User: The target is mitochondrial oxaloacetate tautomerase FAHD2 from Mesangiospermae.

Target sequence: MATSMIQRLFKQGTKIVGVGLNYASHAKELGNALPKDPIVFLKPTSSYLENGGTIEIPHPLDSLHHEVELAVVIGQKARDVPERLAMNYIGGYALALDMTARELQVSAMASGLPCTLAKGQDTFTPISSVLPKAMVLDPNNLELWLKVDDETRQKGWTKDMIFKVPYLISYISSVMTLFKGDVILTGTPEGIGPVKIGQKITAGITGLSEVQFDVGRRLKPLLR

Starting minibinder sequence: MKSAAEYKKMTVKELKEAFKEGDPKEIVQFILNDKDFNDPKFLEKIYLGLMELQMERFKERRKQ

Co-folded model of the target and the binder:
Amino acid sequence: MATSMIQRLFKQGTKIVGVGLNYASHAKELGNALPKDPIVFLKPTSSYLENGGTIEIPHPLDSLHHEVELAVVIGQKARDVPERLAMNYIGGYALALDMTARELQVSAMASGLPCTLAKGQDTFTPISSVLPKAMVLDPNNLELWLKVDDETRQKGWTKDMIFKVPYLISYISSVMTLFKGDVILTGTPEGIGPVKIGQKITAGITGLSEVQFDVGRRLKPLLR
Amino acid sequence: MKSAAEYKKMTVKELKEAFKEGDPKEIVQFILNDKDFNDPKFLEKIYLGLMELQMERFKERRKQ
Repeated sequence: MATSMIQRLFKQGTKIVGVGLNYASHAKELGNALPKDPIVFLKPTSSYLENGGTIEIPHPLDSLHHEVELAVVIGQKARDVPERLAMNYIGGYALALDMTARELQVSAMASGLPCTLAKGQDTFTPISSVLPKAMVLDPNNLELWLKVDDETRQKGWTKDMIFKVPYLISYISSVMTLFKGDVILTGTPEGIGPVKIGQKITAGITGLSEVQFDVGRRLKPLLR
Repeated sequence: MKSAAEYKKMTVKELKEAFKEGDPKEIVQFILNDKDFNDPKFLEKIYLGLMELQMERFKERRKQ
């Protein structure tokens, strides 16, 4: 497979499946038994933003919230995959941001409405190039970090996920087919917070990858 | 309706109960219209309180 195809494997995908509340630090705040199944949602693939791009804050919002996440990129068609075999279906990994318009999210949730507008707008899924599978021995033992300008906001370990990568693949593939290039965003550690126009996000997987993104305003198109 | 400051001091569980006893839509709109509301920890607690209520209601339906 050509190097450029591996580095951009997510470009072949048909969907982005996100997982909510998948870090143990958030379970303390809930005060009850952990959920028995992952909380899943979708982001459209049109929301991808490649490294070095600009995250665009849409009007009338003044900020978005950052959520640093390990992305699992599927390497072959997966349907009804047993957990013990799930790692065979991985094509690679990436560092991604689950950008969220939190005001839109809480408003939609309070009204019993879908959160698509909160997570699915253009540029709301900044993502690194894909790390080949062989570069990552254990995806459940990686350190994720994120800075806004020079301030560290998030720093956490994937070993603290409630549902680990093999289980996520198994669970999601039991309800929808995962195709080559599809992405699972595996949840975010504590420390989510706002980013504003004019700031810069840097983020990475310690020892493996680093990305940066400018934060700007979604511009109105010129009439042509 | 409590004040925005009173909601801000609540724990996740207290917010969940406030949403359950009241109208989450009205409470969230009231909070978001307060111009001093820009604290990311508070927004996170609101999100978690709404999520906890949703999970509680789902568990209740499964017992029936």

Reply: All structures and binding changes here are computed predictions, not measurements.

User: The first step swaps K13R, E44D and E52L into the binder. Lys13 rests on target Gly31, Glu44 hydrogen-bonds to target His26 and touches Ile192, and Glu52 meets target Leu30 and Asn32. Do the swaps leave binding intact?

Reply: Yes, and they improve predicted binding, making this the current lead. Asp44 forms a salt bridge with target Arg102, Leu52 lies against target Leu30, and Arg13 has no steady partner. Binder Tyr47 also reaches Arg102. The new charge pair may help, but this step cannot separate the swaps.

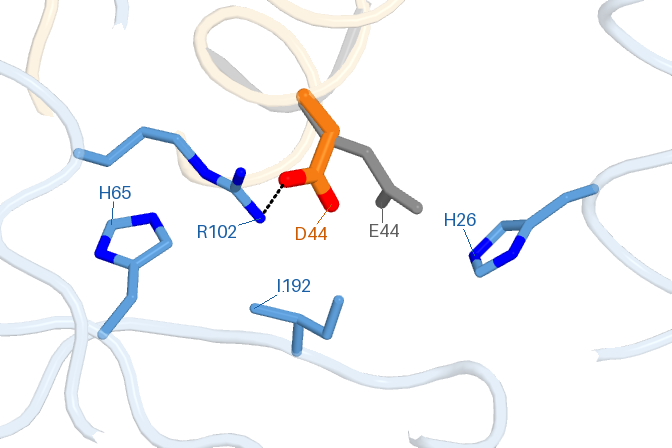
E44D is shown with the old side chain gray, the new one orange, and target His26, His65, Arg102 and Ile192 blue. The close-ups each come from a single predicted structure, whose polar contacts are dashed; the description keeps to bonds found in a majority of the models.

User: Binder Met55 touches target Ala33 and Pro35. True or false: with M55I, the binder no longer binds as well as the current lead.

Reply: False; it is predicted to bind better, so the swap stays. Ile55 keeps those contacts and adds target Ile39, while binder Lys59 hydrogen-bonds to the backbone of target Leu34. The branched side chain probably fits this nonpolar loop more snugly.

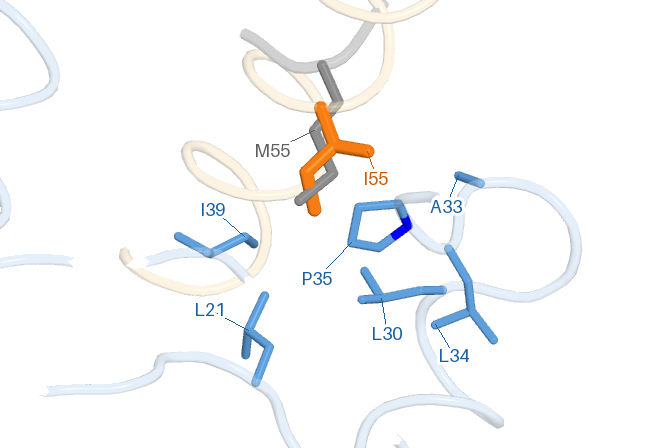
M55I is shown with target Ala33, Leu34, Pro35 and Ile39.

User: Binder Leu43 contacts target Arg102 and Glu103, Tyr47 contacts target Arg102, Gln105 and Met109, and Arg62 grazes target Asp37. Would L43Y, Y47W and R62P likely compromise the hold?

Reply: Yes, the predicted hold weakens. Tyr43 trades target Glu103 for His65, Trp47 trades target Arg102 for Leu21, and Pro62 has no lasting contact. Larger rings may fit poorly, and proline may disturb the helix.

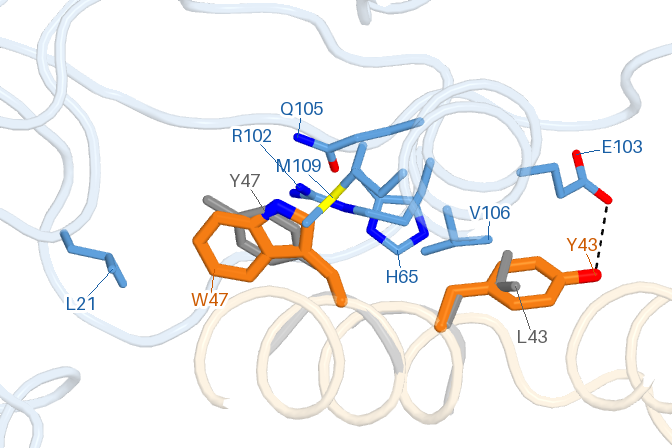
Y47W and L43Y appear with target Leu21, His65, Arg102 and Met109.

User: Binder Leu48 only brushes target Leu21. Is L48E predicted to improve on the current lead?

Reply: No, it is a predicted step backward. Glu48 sits near target Glu29, so repulsion may add to the cost of losing a nonpolar side chain.

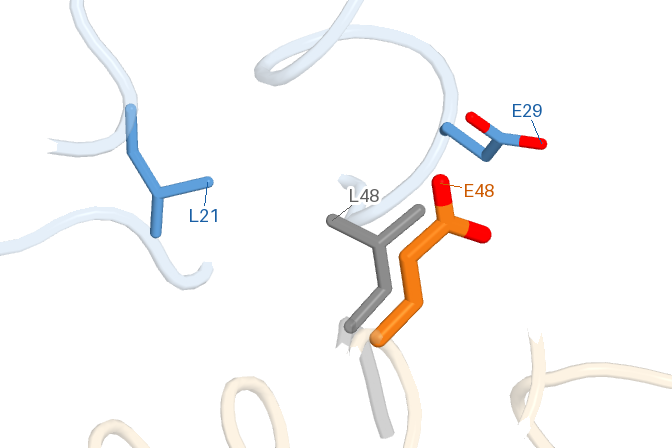
L48E appears beside target Leu21 and Glu29.

User: Next come V12R, K25L and R62F. The old contacts are faint: Val12 with target Glu29, Lys25 with target Ala110 and Ser111, and Arg62 with target Asp37. Is this variant worth pursuing?

Reply: Not for binding, which is predicted to be about the same, so the lead stands. Arg12 forms a salt bridge with target Glu29, Leu25 settles against target Ala110 and Ser111, and Phe62 finds no steady partner. Binder Leu50 loses Ala110, which may offset any gain.

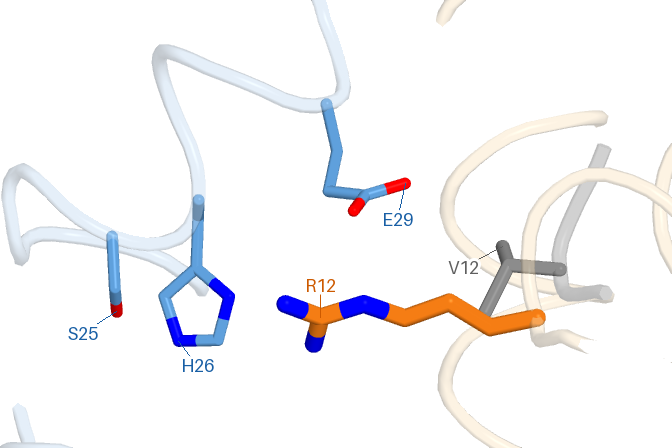
V12R is drawn with target Ser25, His26 and Glu29.

User: Binder Val28 sits against target Val106 and Ala110, and Leu48 skims target Leu21. Is it correct that V28I with L48Y outperforms the current lead?

Reply: Incorrect; it is predicted to underperform. Ile28 keeps the same partners, while Tyr48 hydrogen-bonds to target His26 and touches Glu29. These contacts do not explain the loss.

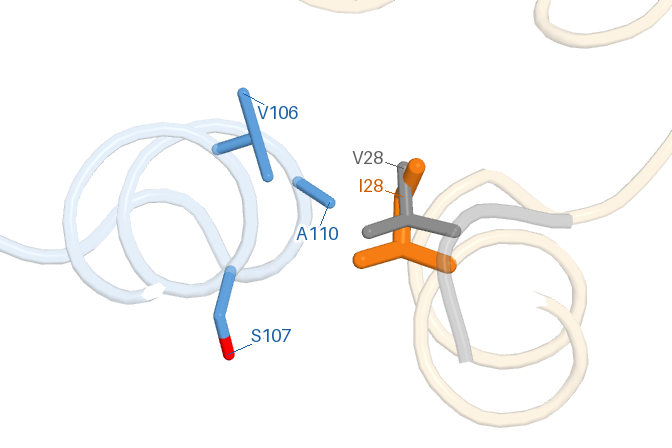
V28I is shown with target Val106, Ser107 and Ala110.

User: Binder Asp44 has a salt bridge with target Arg102, hydrogen-bonds to His65 and touches Ile192. Does D44E leave binding intact?

Reply: No, it impairs predicted binding. Glu44 keeps only target Ile192, and binder Leu43 and Tyr47 lose target Glu103 and Arg102, respectively. Since the charge is unchanged, length probably matters: the shorter aspartate seems to place its carboxylate where His65 and Arg102 can use it.

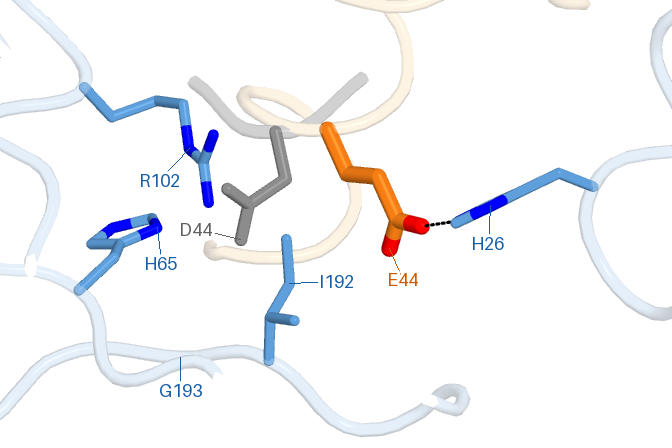
D44E appears with target His65, Arg102 and Ile192.

User: Binder Leu48 grazes target Leu21, while Leu50 covers target Val106, Met109 and Ala110. True or false: with L48K and L50E, the binder no longer matches the current lead.

Reply: True, it is predicted to bind far less well. Lys48 forms a salt bridge with target Glu29 and Glu50 hydrogen-bonds to the backbone of target Ala110, but binder Asp44 loses its bridge to target Arg102. Glu50 also holds a charge against a nonpolar patch, which is probably costly because it must shed water. Either swap could contribute.

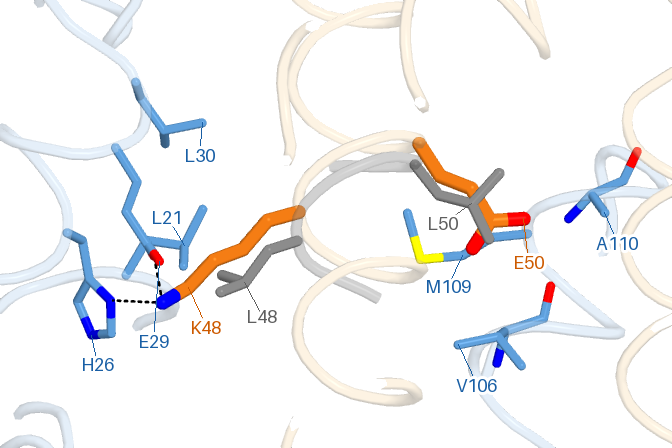
L50E and L48K are drawn with target His26, Glu29, Val106, Met109 and Ala110.

User: Binder Lys25 lightly touches target Ala110 and Ser111, and Leu52 rests on target Leu30. Would K25E with L52F likely compromise the hold?

Reply: Unlikely; the hold is predicted to tighten, and this becomes the current lead. Glu25 hydrogen-bonds to target Ser111, and Phe52 spans target Leu21, His26 and Leu30. Binder Arg13 and Pro40 gain hydrogen bonds with target Glu29 and His65, respectively. The broad ring plausibly fills more space than leucine, though neither swap is tested alone here.

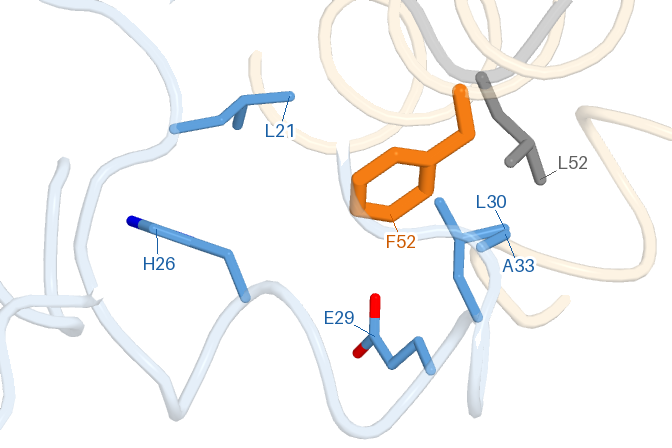
L52F is shown with target Leu21, His26 and Leu30.

User: Binder Lys41 touches target Pro194, Tyr47 lies across target Arg102, Gln105 and Met109, and Leu53 has no steady partner. Are K41R, Y47A and L53Y together predicted to be an improvement?

Reply: No, they are a predicted setback. Ala47 retains only target Arg102, Arg41 keeps target Pro194 but nears the like-charged Arg153, and Tyr53 stays off the target. Losing the ring at 47 is a plausible cause, though it is not isolated.

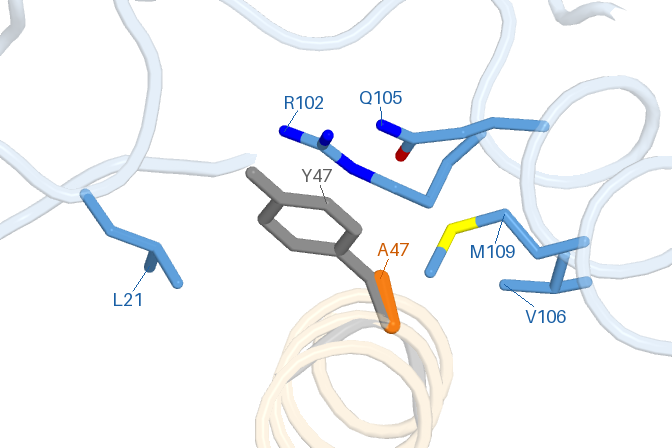
Y47A appears with target Arg102, Gln105 and Met109.

User: Y47E alone replaces that same ring on target Arg102, Gln105 and Met109. Is it worth pursuing for binding?

Reply: No, it is predicted to bind far worse. Glu47 forms a salt bridge with target Arg102 and touches Val106 and Met109, but the hydrogen bonds from binder Arg13 and Pro40 disappear. A charge pair apparently cannot replace the tyrosine's fit on this partly nonpolar surface.

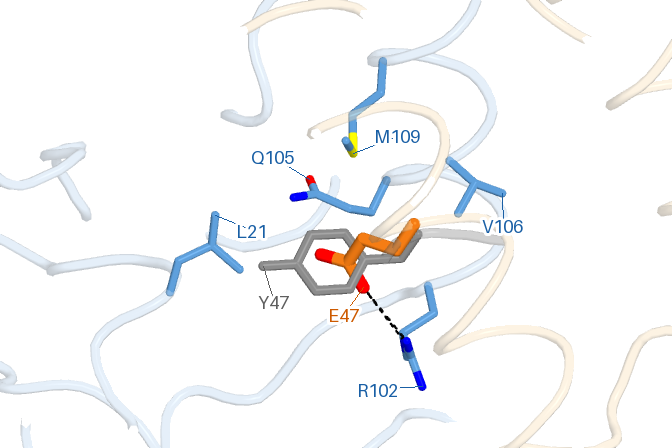
Y47E is drawn with target Arg102, Gln105, Val106 and Met109.

User: Binder Pro24 touches target Ala110, Leu43 meets target Arg102 and Glu103, and Lys59 hydrogen-bonds to the target backbone at Asn32 and Leu34. Is it correct that P24S, L43E and K59E together outperform the current lead?

Reply: Incorrect; predicted binding falls sharply. Ser24 hydrogen-bonds to the backbone of target Ala110, but Glu43 hardly reaches the target, and Glu59 gives up its backbone bonds for contact with target Lys36. Binder Asp44 also loses packing. The new acids are plausible causes, since glutamate cannot supply leucine's nonpolar surface or donate hydrogen bonds as lysine does.

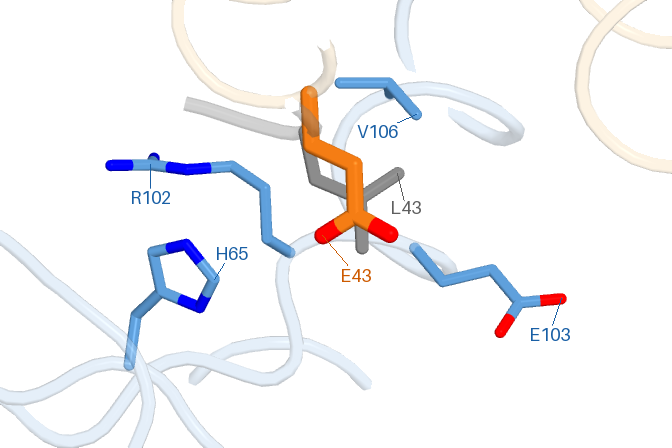
L43E is shown with target His65, Arg102, Glu103 and Val106.

User: Now take L43Q, D44E and L50K. Leu43 contacts target Arg102 and Glu103; Asp44, target His65, Arg102 and Ile192; and Leu50, target Val106, Met109 and Ala110. Do these swaps leave binding intact?

Reply: No, they severely impair predicted binding. The binder cannot be placed reliably on the target, so its new contacts are unknown. Making both leucines polar probably compounds the penalty already seen for D44E.

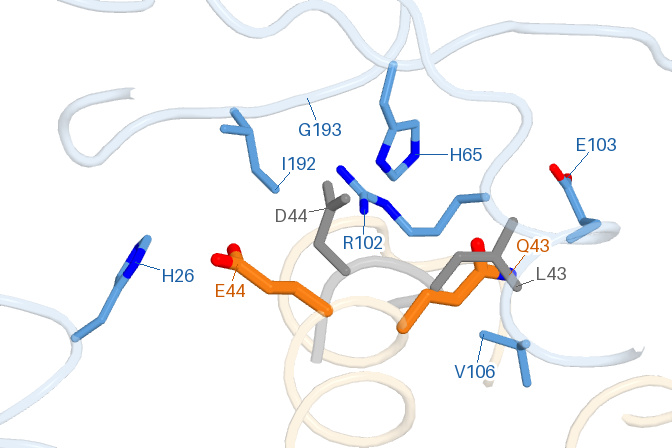
D44E and L43Q appear with target His65, Arg102, Glu103 and Ile192.

User: Binder Asp34, in a loop, has no steady target contact, and Leu48 brushes target Leu21 and His26. True or false: with D34N and L48E, the binder no longer binds as well as the current lead.

Reply: True, it is expected to bind less well. Asn34 stays off the target, Glu48 hydrogen-bonds to target His26, and binder Pro40 loses its bond to target His65. Given the earlier L48E result, leucine seems to suit this position better than a polar group does.

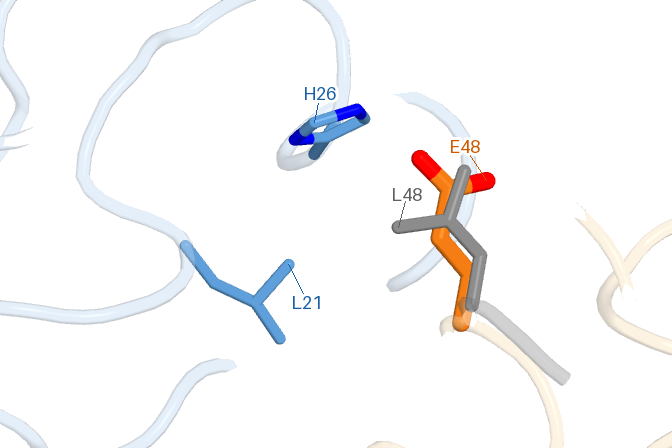
L48E is drawn beside target Leu21 and His26.

User: Binder Asp44 pairs with target Arg102, Leu50 covers target Val106, Met109 and Ala110, and Gln54 grazes target Met109. Would D44N, L50F and Q54V likely compromise the hold?

Reply: Yes, and the predicted loss is large. Asn44 hydrogen-bonds to target His65, Arg102 and the Ile192 backbone, but cannot form a salt bridge. Phe50 misses target Val106, and Val54 has no lasting contact. Both the lost charge and the altered shape at 50 may matter.

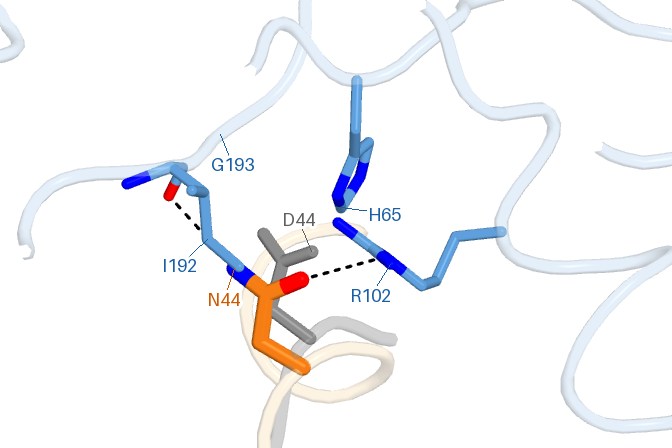
D44N is shown with target His65, Arg102 and Ile192.

User: Binder Lys41 rests on target Pro194. Is K41R alone predicted to improve on the current lead?

Reply: No, it is predicted to be roughly equal, and is not kept. Arg41 still touches target Pro194 and approaches Arg153 at no evident net cost. This points further toward Y47A in the earlier combined loss.

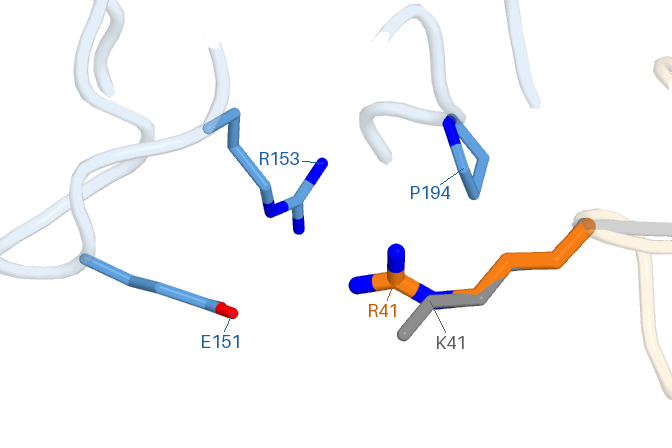
K41R appears with target Glu151, Arg153 and Pro194.

User: L50Y replaces the binder leucine on target Val106, Met109 and Ala110. Is that worth pursuing?

Reply: No, its computed binding is far worse. Tyr50 hydrogen-bonds to the backbone of target Met109 but loses Val106, and binder Pro24 loses target Ala110. This patch seems to need a compact nonpolar side chain, consistent with the losses in variants carrying Phe50, Glu50 or Lys50.

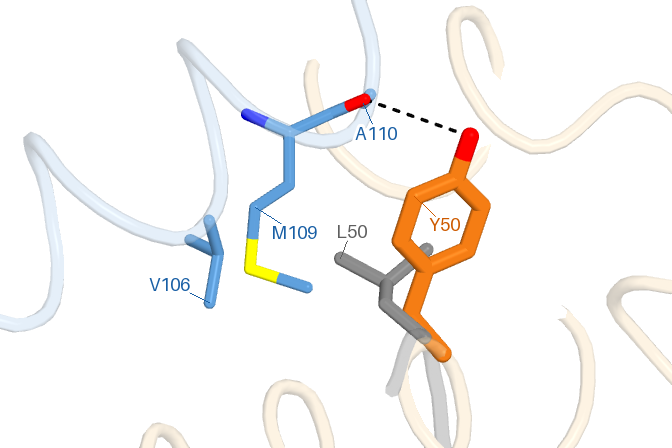
L50Y is drawn with target Val106, Met109 and Ala110.

User: Binder Glu25 hydrogen-bonds to target Ser111. Is it correct that E25R outperforms the current lead?

Reply: Incorrect; predicted performance is on par, so Glu25 stays. Arg25 only skims target Ala110 and Ser111. The hydrogen bond therefore seems dispensable, suggesting that L52F supplies most of the gain it shares with K25E.

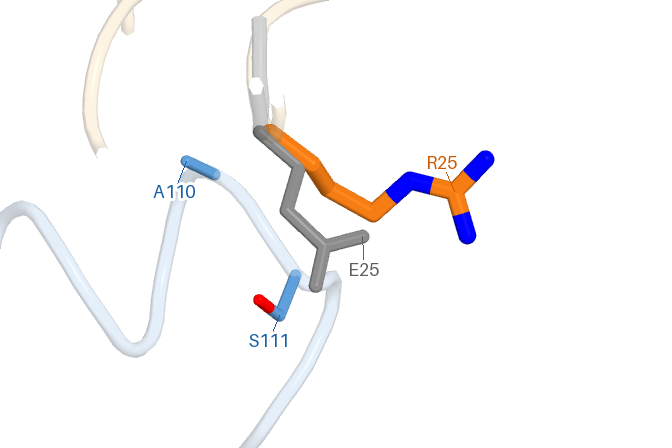
E25R is shown beside target Ala110 and Ser111.

User: Which design comes out best, and what does this target want from a binder?

Reply: The best design carries K13R, K25E, E44D, E52F (by way of leucine) and M55I. It is predicted to bind far better than the start, with a confidently modelled interface.

Final sequence: MKSAAEYKKMTVRELKEAFKEGDPEEIVQFILNDKDFNDPKFLDKIYLGLMFLQIERFKERRKQ

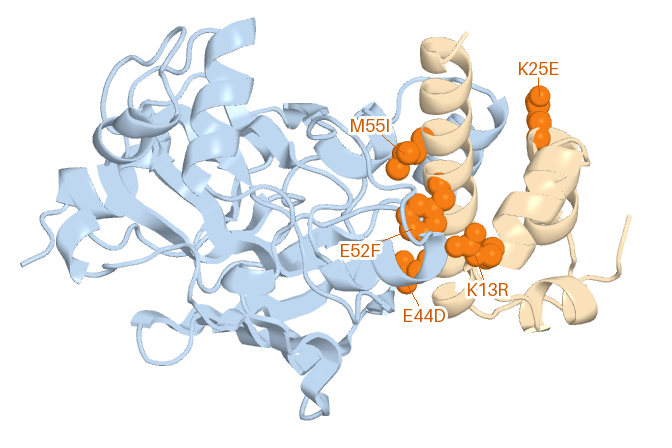
The final complex shows the target in pale blue and the binder in pale orange, with side chains that differ from the start as orange spheres.

The predictions favor an interface carried mainly by the binder's fourth helix. Single swaps give the clearest support to a short acid, Asp44, beside target His65 and Arg102; Tyr47 across target Arg102, Gln105 and Met109; compact, nonpolar Leu50 on target Val106, Met109 and Ala110; and branched Ile55 against target Pro35 and Ile39. They also favor keeping binder Leu48, despite its light contact.

Combined swaps suggest value in aromatic Phe52 against target Leu21, His26 and Leu30, in Leu43 against target Arg102 and Glu103, and in Lys59 as a hydrogen-bond donor to the target's loop backbone. Binder positions 25 and 41 tolerate arginine.

The predictions argue against lengthening the acid at binder position 44, placing an acid at 47 or 48, and putting a ring or charge at 50. Across these steps, they favor preserving well-fitted packing over trading it for an extra hydrogen bond or salt bridge.